Q: The target is UPF0102 protein COU86_00570 from Candidatus Roizmanbacteria: MGKNNLVTGKIGENLSASYLIDHGFEIINRNFYSRWGEIDLIAKKDNKVYFFEVKTRIGTDKGQPYEAVNYYKLIGLKRAINYYLLKNKLNDCKLSLEIISVELNSDKSLKKLKIYQGPEMR

The starting nanobody, numbered sequentially along its chain, is: QVQLQESGGGLVQAGGSLRLSCAASGSVSSIDMMGWYRQAPGKQREFVAISIGEETVYAGSVKGRFTISRDNAKNTVYLQMNSLEPEDTAVYYCNVLIGTRKYWGQGTQVTVSA

Predicted complex (target, then binder):
Amino acid sequence: MGKNNLVTGKIGENLSASYLIDHGFEIINRNFYSRWGEIDLIAKKDNKVYFFEVKTRIGTDKGQPYEAVNYYKLIGLKRAINYYLLKNKLNDCKLSLEIISVELNSDKSLKKLKIYQGPEMR
Amino acid sequence: QVQLQESGGGLVQAGGSLRLSCAASGSVSSIDMMGWYRQAPGKQREFVAISIGEETVYAGSVKGRFTISRDNAKNTVYLQMNSLEPEDTAVYYCNVLIGTRKYWGQGTQVTVSA
């Protein structure tokens, strides 16, 4: 992976974590790894568990933020989420998968941060 | 447990400069993000500048006028504010993100007179 992609990802994840805390979320895990994939941020709010995929972009992007999460990545995420829920005994909690889009200008000033509802979880 | 101590605020004429500092103490061995937010009278708190590792991110309204810097040996973050305008008048808050937790300072007043 290129050095700029890793740095850009770190910026987006920390901005997202900070944003979530400021909006009443309790972050309970970051960068949860499993054999099915990684979950970027896991948080609680109002007795609901949220799973966040963070997408960070610099400059103009022609795709929609939620369109950047490909179908096979979503399958992996669902499996990783189920594993997390079992491991932490959270199987009976309400849950949501969401996408945080972080857009930076080319000078790295923050352009936009938005949260989008992801696919429904059963 | 983390304590933040801000300093450097005050009254300055438009066009002037101030340097804010914020020292973090306590359990500060792994700081993910340090930064500055501000809140003007009657407005919501807004992002000003942050430092993440060796990278910096600025609000558009301060880009080019404000510079954030960091002294990792002292766990201290600085905000150099140049070309100050009356619209920069606000309480400036230092904050740090460590893992899953954020900590806030009590704020320092910056007042820019015409």

A: Every structure and outcome here is computed, and no binding has been measured.

Q: The first round is E55I/Y58L/R101L. What happens?

A: It ranks about level with the starting design, which remains the template. In CDR2, isoleucine at 55 still touches target V7 but gives up glutamate's contact with I11 and salt bridge to K108. L58 loses a backbone hydrogen bond to target L110, and position 101 only grazes the target either way. The contacts don't explain why these losses cost so little.

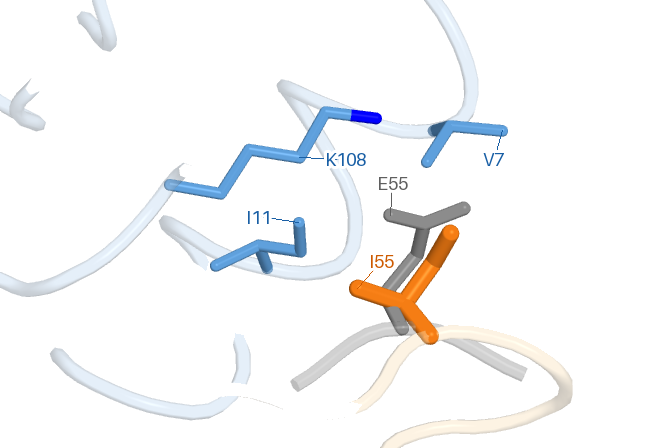
E55I beside target V7, I11 and K108, with the old side chain gray, the new one orange and target residues blue. Dashes in these pictures mark polar contacts in a single prediction; the text counts only contacts that most of the models share.

Q: What about M33K, in CDR1?

A: By the model, it is far less likely to bind, and no reliable pose emerges. The binder's M33 rests against target N14. Lysine is similarly long and flexible but charged, and plausibly finds no partner to offset burying that charge.

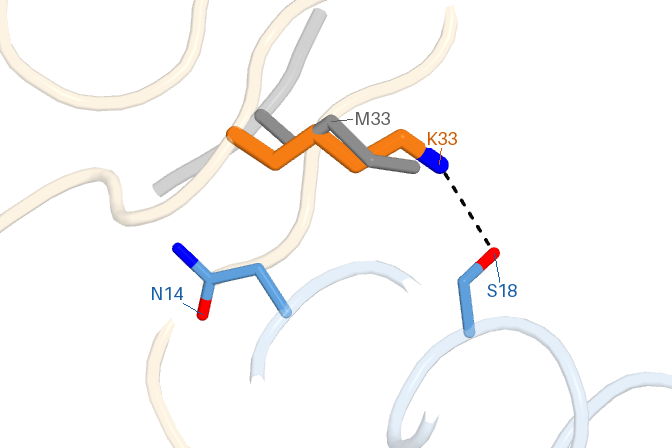
M33K near target N14 and S18.

Q: And E55L/T56A/L97Y/G99A?

A: This ranks far lower, with no dependable placement on the target. In the template, E55 pairs with target K108, T56 skims it, and CDR3's L97 and G99 meet target N14 and R30. A lost charge pair or crowding by tyrosine could be responsible, but the mutations can't be separated.

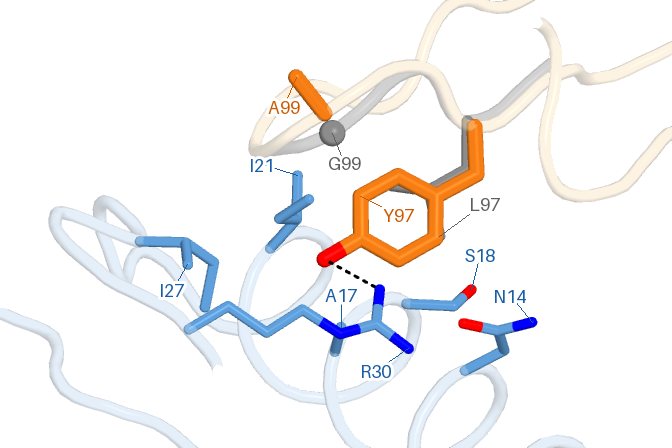
L97Y and G99A among target N14, A17, S18, I21, I27 and R30.

Q: How does G53D/E55Q/G99N/R101K fare?

A: It ranks higher and becomes the template. Where glycine made no lasting contact, D53 in CDR2 forms a salt bridge with target K10, which neighboring I52 now touches too. Q55 trades the salt bridge to target K108 for a hydrogen bond, N99 keeps the backbone bond to target R30, and K101 stays peripheral. The new charge pair is a plausible contributor, though it isn't tested alone.

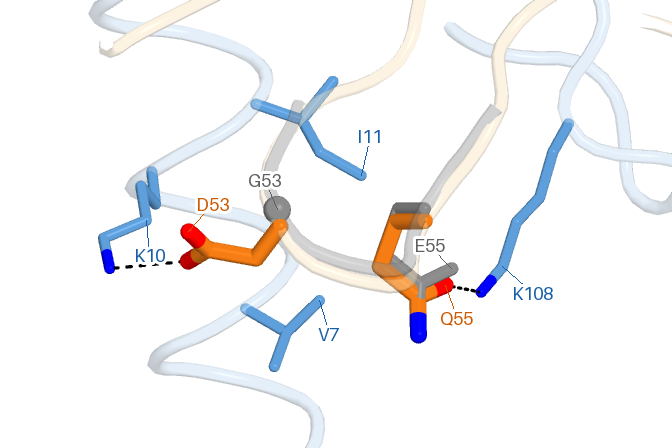
E55Q and G53D with target V7, K10, I11 and K108.

Q: What does S29L/Q55E/N99H do to that template?

A: The model makes it more likely to bind, so all three mutations carry forward. Glutamate returns to 55 and restores the salt bridge with target K108. H99 keeps the backbone bond to target R30 and also lies against that residue, adding contact that asparagine lacked. Position 29 in CDR1 has no steady contact before or after.

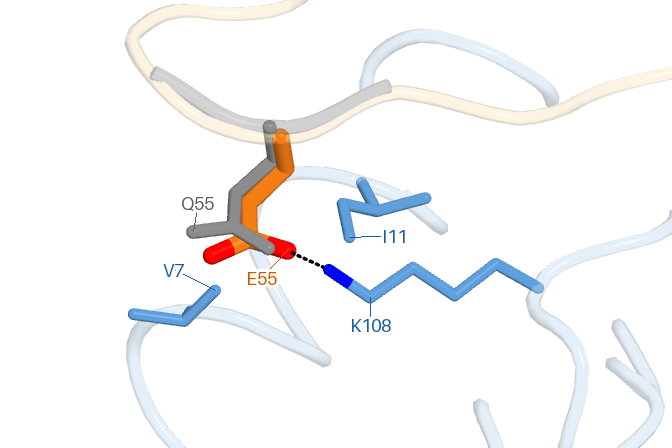
Q55E beside target V7, I11 and K108.

Q: Next comes D53E/V57F/K101R. Where does it land?

A: Its rank is essentially unchanged, and the template stays. The longer E53 touches target K10 and I11 but loses the salt bridge, so keeping a charge doesn't guarantee keeping its pairing. F57 shifts from target L110 to K108 and S109, while R101 remains at the margin. Gains and losses may roughly cancel.

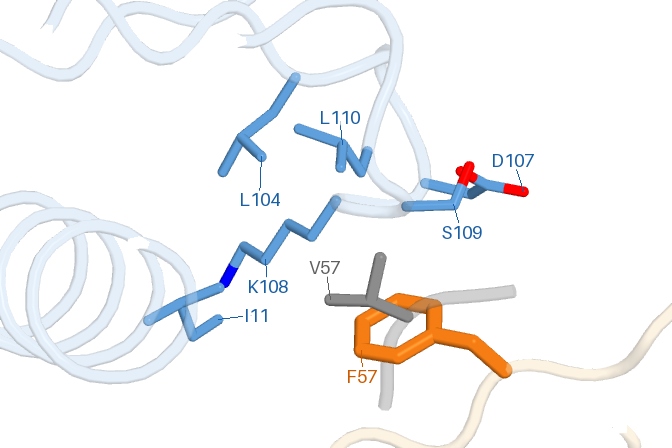
V57F near target I11, K108, S109 and L110.

Q: What follows from D53L/E55Y/H99W/K102Q?

A: Binding is far less likely, by the model. The salt bridges from binder positions 53, 55 and 102 to target K10, K108 and D22 all disappear. L53 and Y55 still lean on the target, W99 reaches target N29, and Q102 hydrogen-bonds to target S18 and D22. Those contacts apparently don't replace the charge pairs, though no single mutation can be blamed.

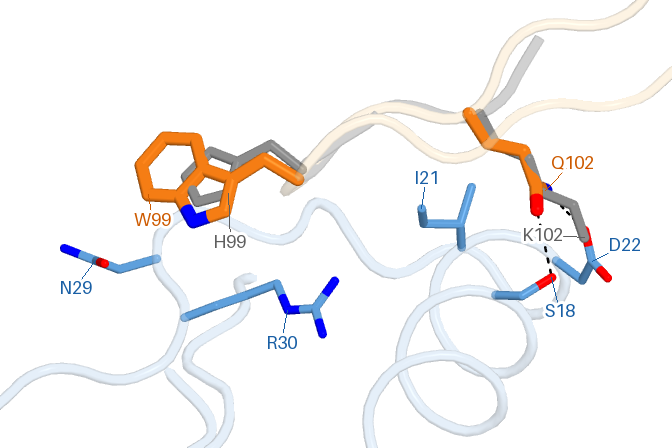
K102Q and H99W with target S18, I21, D22, N29 and R30.

Q: And V28I by itself?

A: That ranks lower. Neither side chain at this CDR1 position holds a contact with the target. Elsewhere, framework Y37 loses its hydrogen bond to target S18, I52 leaves target N14, and V57 slides from target L110 to S109. The effect seems indirect, perhaps through the loop's shape.

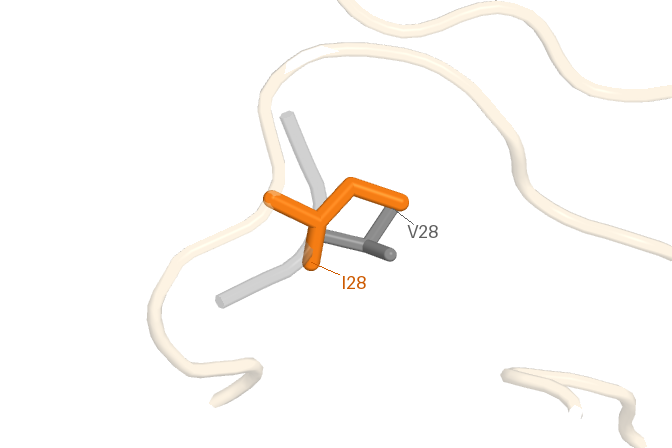
V28I, with no target residue close enough to draw.

Q: What is the result of H99L, in CDR3?

A: The variant is less likely to bind, by the model. The backbone hydrogen bond to target R30 survives, but histidine's additional contact with that residue is gone. A flat ring may fit against arginine better than a branched aliphatic side chain does.

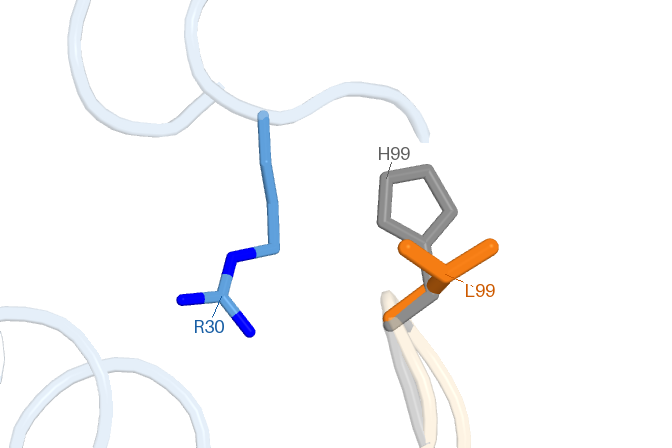
H99L beside target R30.

Q: How about L29S/I52E/T100I?

A: It ranks below the template. Isoleucine at 52 lies against target K10, I11 and N14, whereas glutamate forms a salt bridge with K10 and hydrogen bonds to N14 and the I11 backbone. These may not repay the cost of stripping water from a carboxylate, but the other mutations cloud that reading. I100 keeps threonine's contacts with target I27 and R30, and S29 stays off the interface.

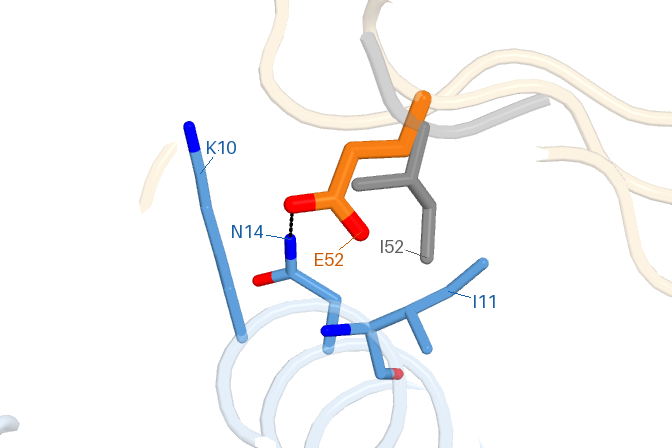
I52E among target K10, I11 and N14.

Q: What does Y58L do alone?

A: It leaves the ranking about where it was, and the template keeps tyrosine. The backbone of Y58 hydrogen-bonds to the backbones of target K108 and L110, while L58 only brushes that loop. The binder's V57 gains contact with target S109, and K102 with target D22. Those backbone bonds appear dispensable here.

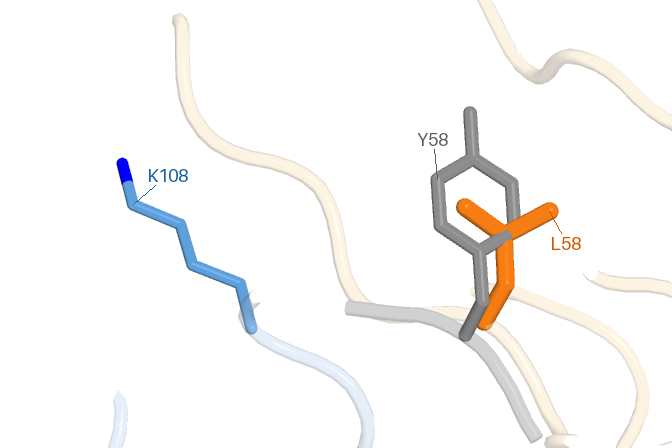
Y58L near target K108.

Q: And I52L/E55D/Y58F/T100P?

A: The rank falls far below the template's, and the model settles on no trustworthy pose. The mutations look mostly mild, but leucine reshapes the contact with target K10, I11 and N14, and aspartate has less reach toward target K108. F58 drops a hydroxyl, and proline constrains CDR3 beside target I27 and R30. Which matters most is unresolved.

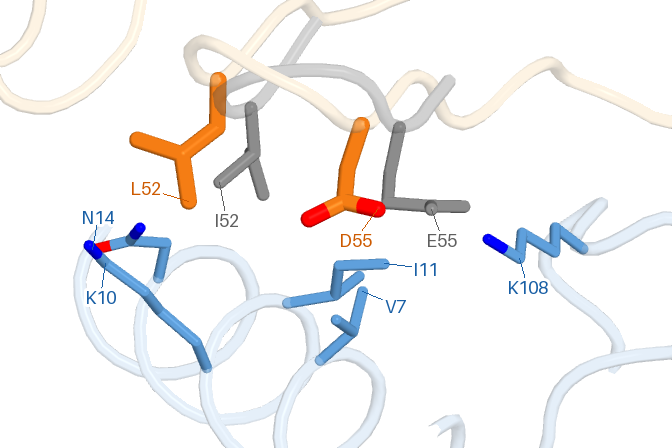
E55D and I52L with target V7, K10, I11, N14 and K108.

Q: How does D32N/M33L/Y58T/L97I compare?

A: It is much less likely to bind, by the model. L33 still meets target N14, N32 stays marginal, and T58 loses the backbone bonds to the target loop. I97 moves from target N14 to S18. Since leucine at 58 loses those bonds harmlessly, altered fit around N14 is a reasonable suspect, though unproven.

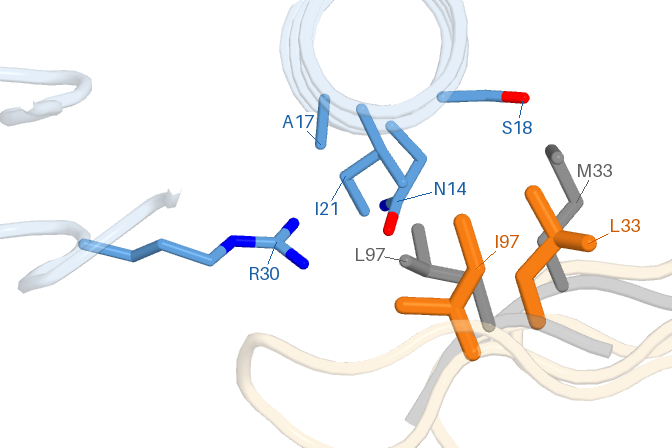
L97I and M33L near target N14, A17, S18, I21 and R30.

Q: What happens with V57I/L97F/K102H?

A: It ranks far lower and yields no convincing complex. I57 and F97 add bulk where the template touches target L110 and N14. Histidine at 102 is shorter than lysine and mostly neutral, so it would be a poor partner for target D22. Any of these could contribute.

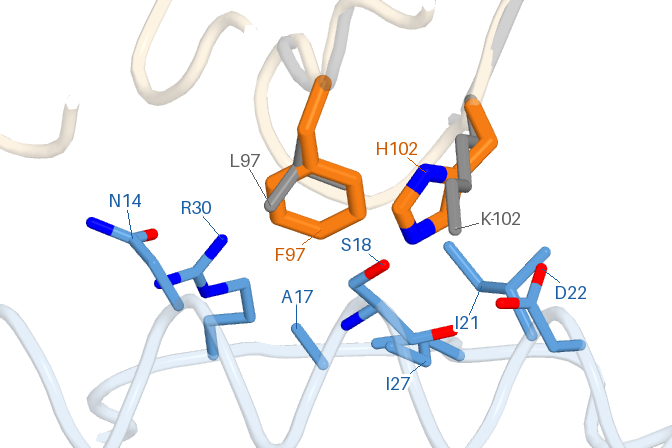
K102H and L97F, laid onto the template's pose, near target N14, S18, I21 and D22.

Q: And I31S, in CDR1?

A: This one is more likely to bind, by the model, and becomes the template. Isoleucine has no steady target contact, and serine only grazes target K10. Binder M33 gains contact with target L15, while I52 loses target I11. A small polar residue may suit this spot or let the loop settle differently, but the contacts give no clear reason.

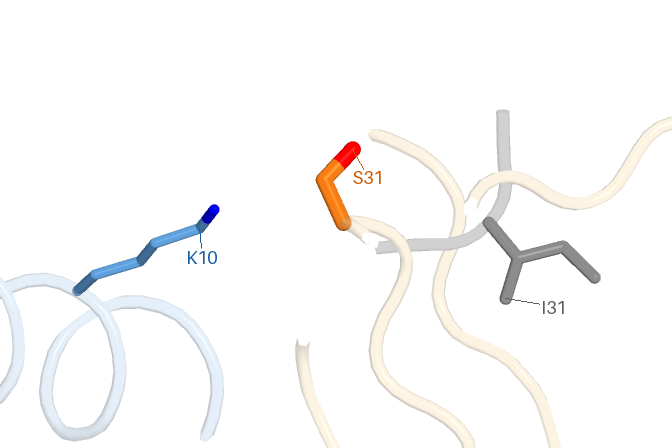
I31S near target K10, with the old binder laid onto the new pose.

Q: Where does Y58F/L97P/K101L rank?

A: Far lower, with no pose the model can support. Proline replaces the leucine touching target N14 and removes a backbone NH, which could distort the base of CDR3. That seems likelier than trouble at peripheral 101 or at 58, which tolerates leucine, but it remains an inference.

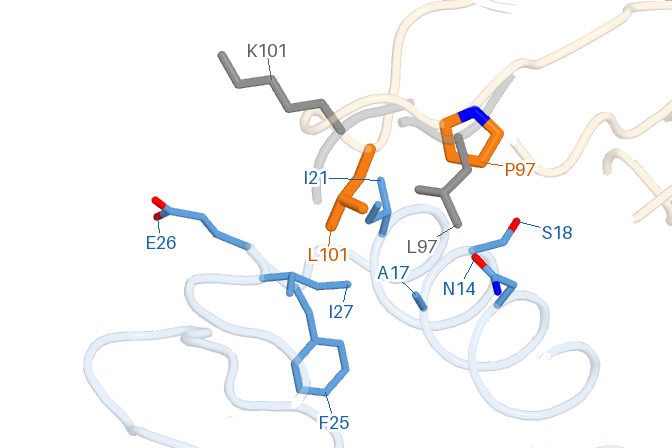
L97P and K101L, laid onto the template's pose, near target N14, S18, I21 and I27.

Q: What about K102N, in CDR3?

A: The model rates it far less likely to bind. Asparagine still hydrogen-bonds to target S18 and touches I21, but lysine's salt bridge to target D22 is lost. Framework R45 pairs with D22 instead, without rescuing the design. This single mutation suggests that a long, positive side chain matters at 102 itself.

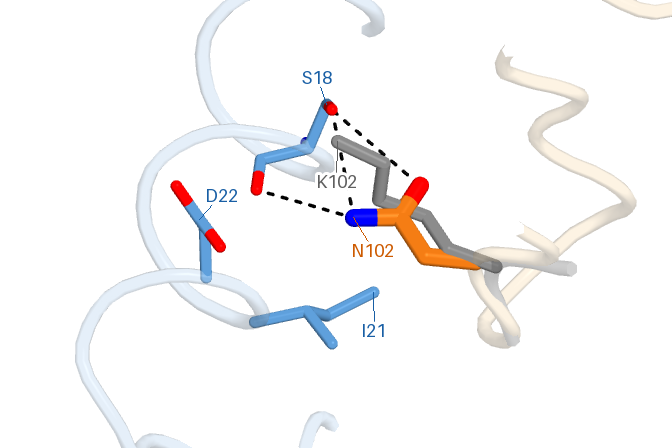
K102N beside target S18, I21 and D22.

Q: How does T56W/Y58F/K102I do?

A: It ranks much lower. W56 hardly reaches target K108, like the threonine before it, and F58 retains the backbone bond to target L110. I102 rests on target S18 and I21 but makes neither the hydrogen bond to S18 nor the salt bridge to D22. That fits the K102N result, although the other mutations may contribute.

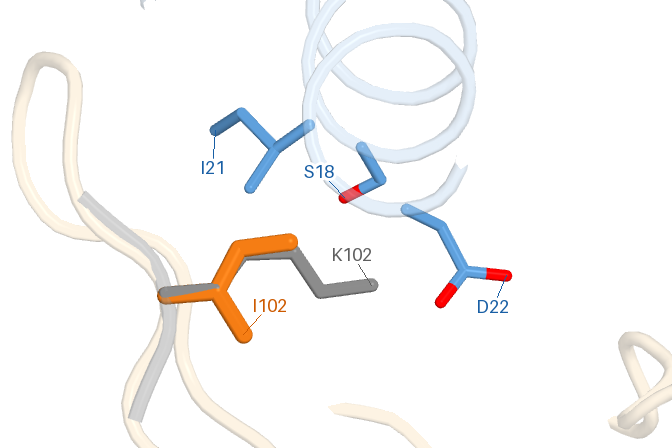
K102I beside target S18, I21 and D22.

Q: And T56N/H99N/T100I?

A: By the model, binding becomes far less likely. N99 keeps only the backbone bond to target R30, as leucine does there. I100 preserves the contacts with target I27 and R30, N56 loses a faint touch on target K108, and E55 slips off target I11. Losing histidine plausibly hurts, but these modest changes don't fully explain so large a drop.

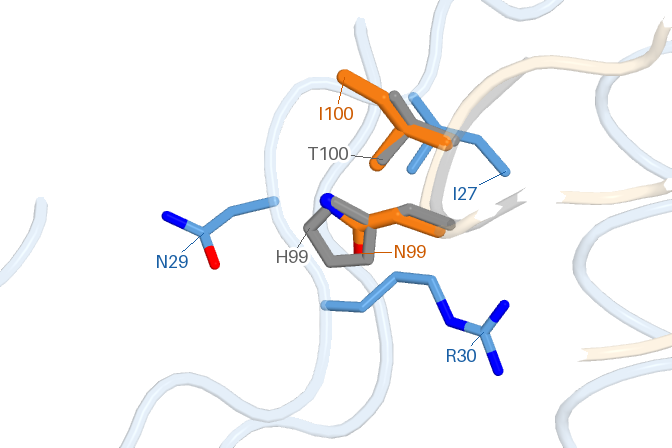
T100I and H99N near target I27, N29 and R30.

Q: Which design is best overall?

A: The template from the I31S round ranks far higher than the start and has a confidently predicted interface. It carries S29L/I31S/G53D/G99H/R101K, with glutamate back at 55.

Its sequence is: QVQLQESGGGLVQAGGSLRLSCAASGSVLSSDMMGWYRQAPGKQREFVAISIDEETVYAGSVKGRFTISRDNAKNTVYLQMNSLEPEDTAVYYCNVLIHTKKYWGQGTQVTVSA

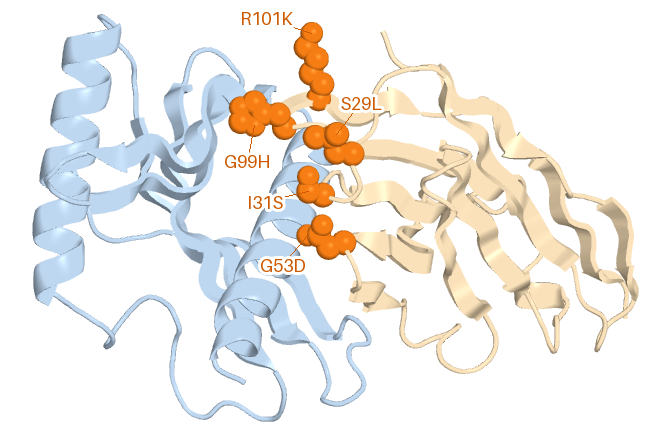
The final complex, with the target pale blue, the binder pale orange and side chains that differ from the start as orange spheres.

Q: What does this target want from a binder?

A: The predictions favor charge pairs around a snug, largely nonpolar center. The clearest case is lysine at binder 102, which spans target S18 and I21 to reach D22. In CDR2, D53 and E55 meet target K10 and K108, though each pairing can be lost without penalty in some combinations.

At the center, the favored design sets M33, I52 and L97 against the target helix around N14, with framework Y37 hydrogen-bonding to S18. Binder F47 and V57 cover target L110, and K63 meets target D107. Histidine is preferred at 99 against target R30, with T100 alongside touching target I27. At the edge of the interface, CDR1 does better with serine than isoleucine at 31, and with valine than isoleucine at 28. Positions 58 and 101 look more forgiving.

The predictions argue against lysine at 33, leucine at 99 and losing the positive charge at 102. Replacing L97 also looks risky, as does proline in CDR3, although those changes appear only alongside other mutations.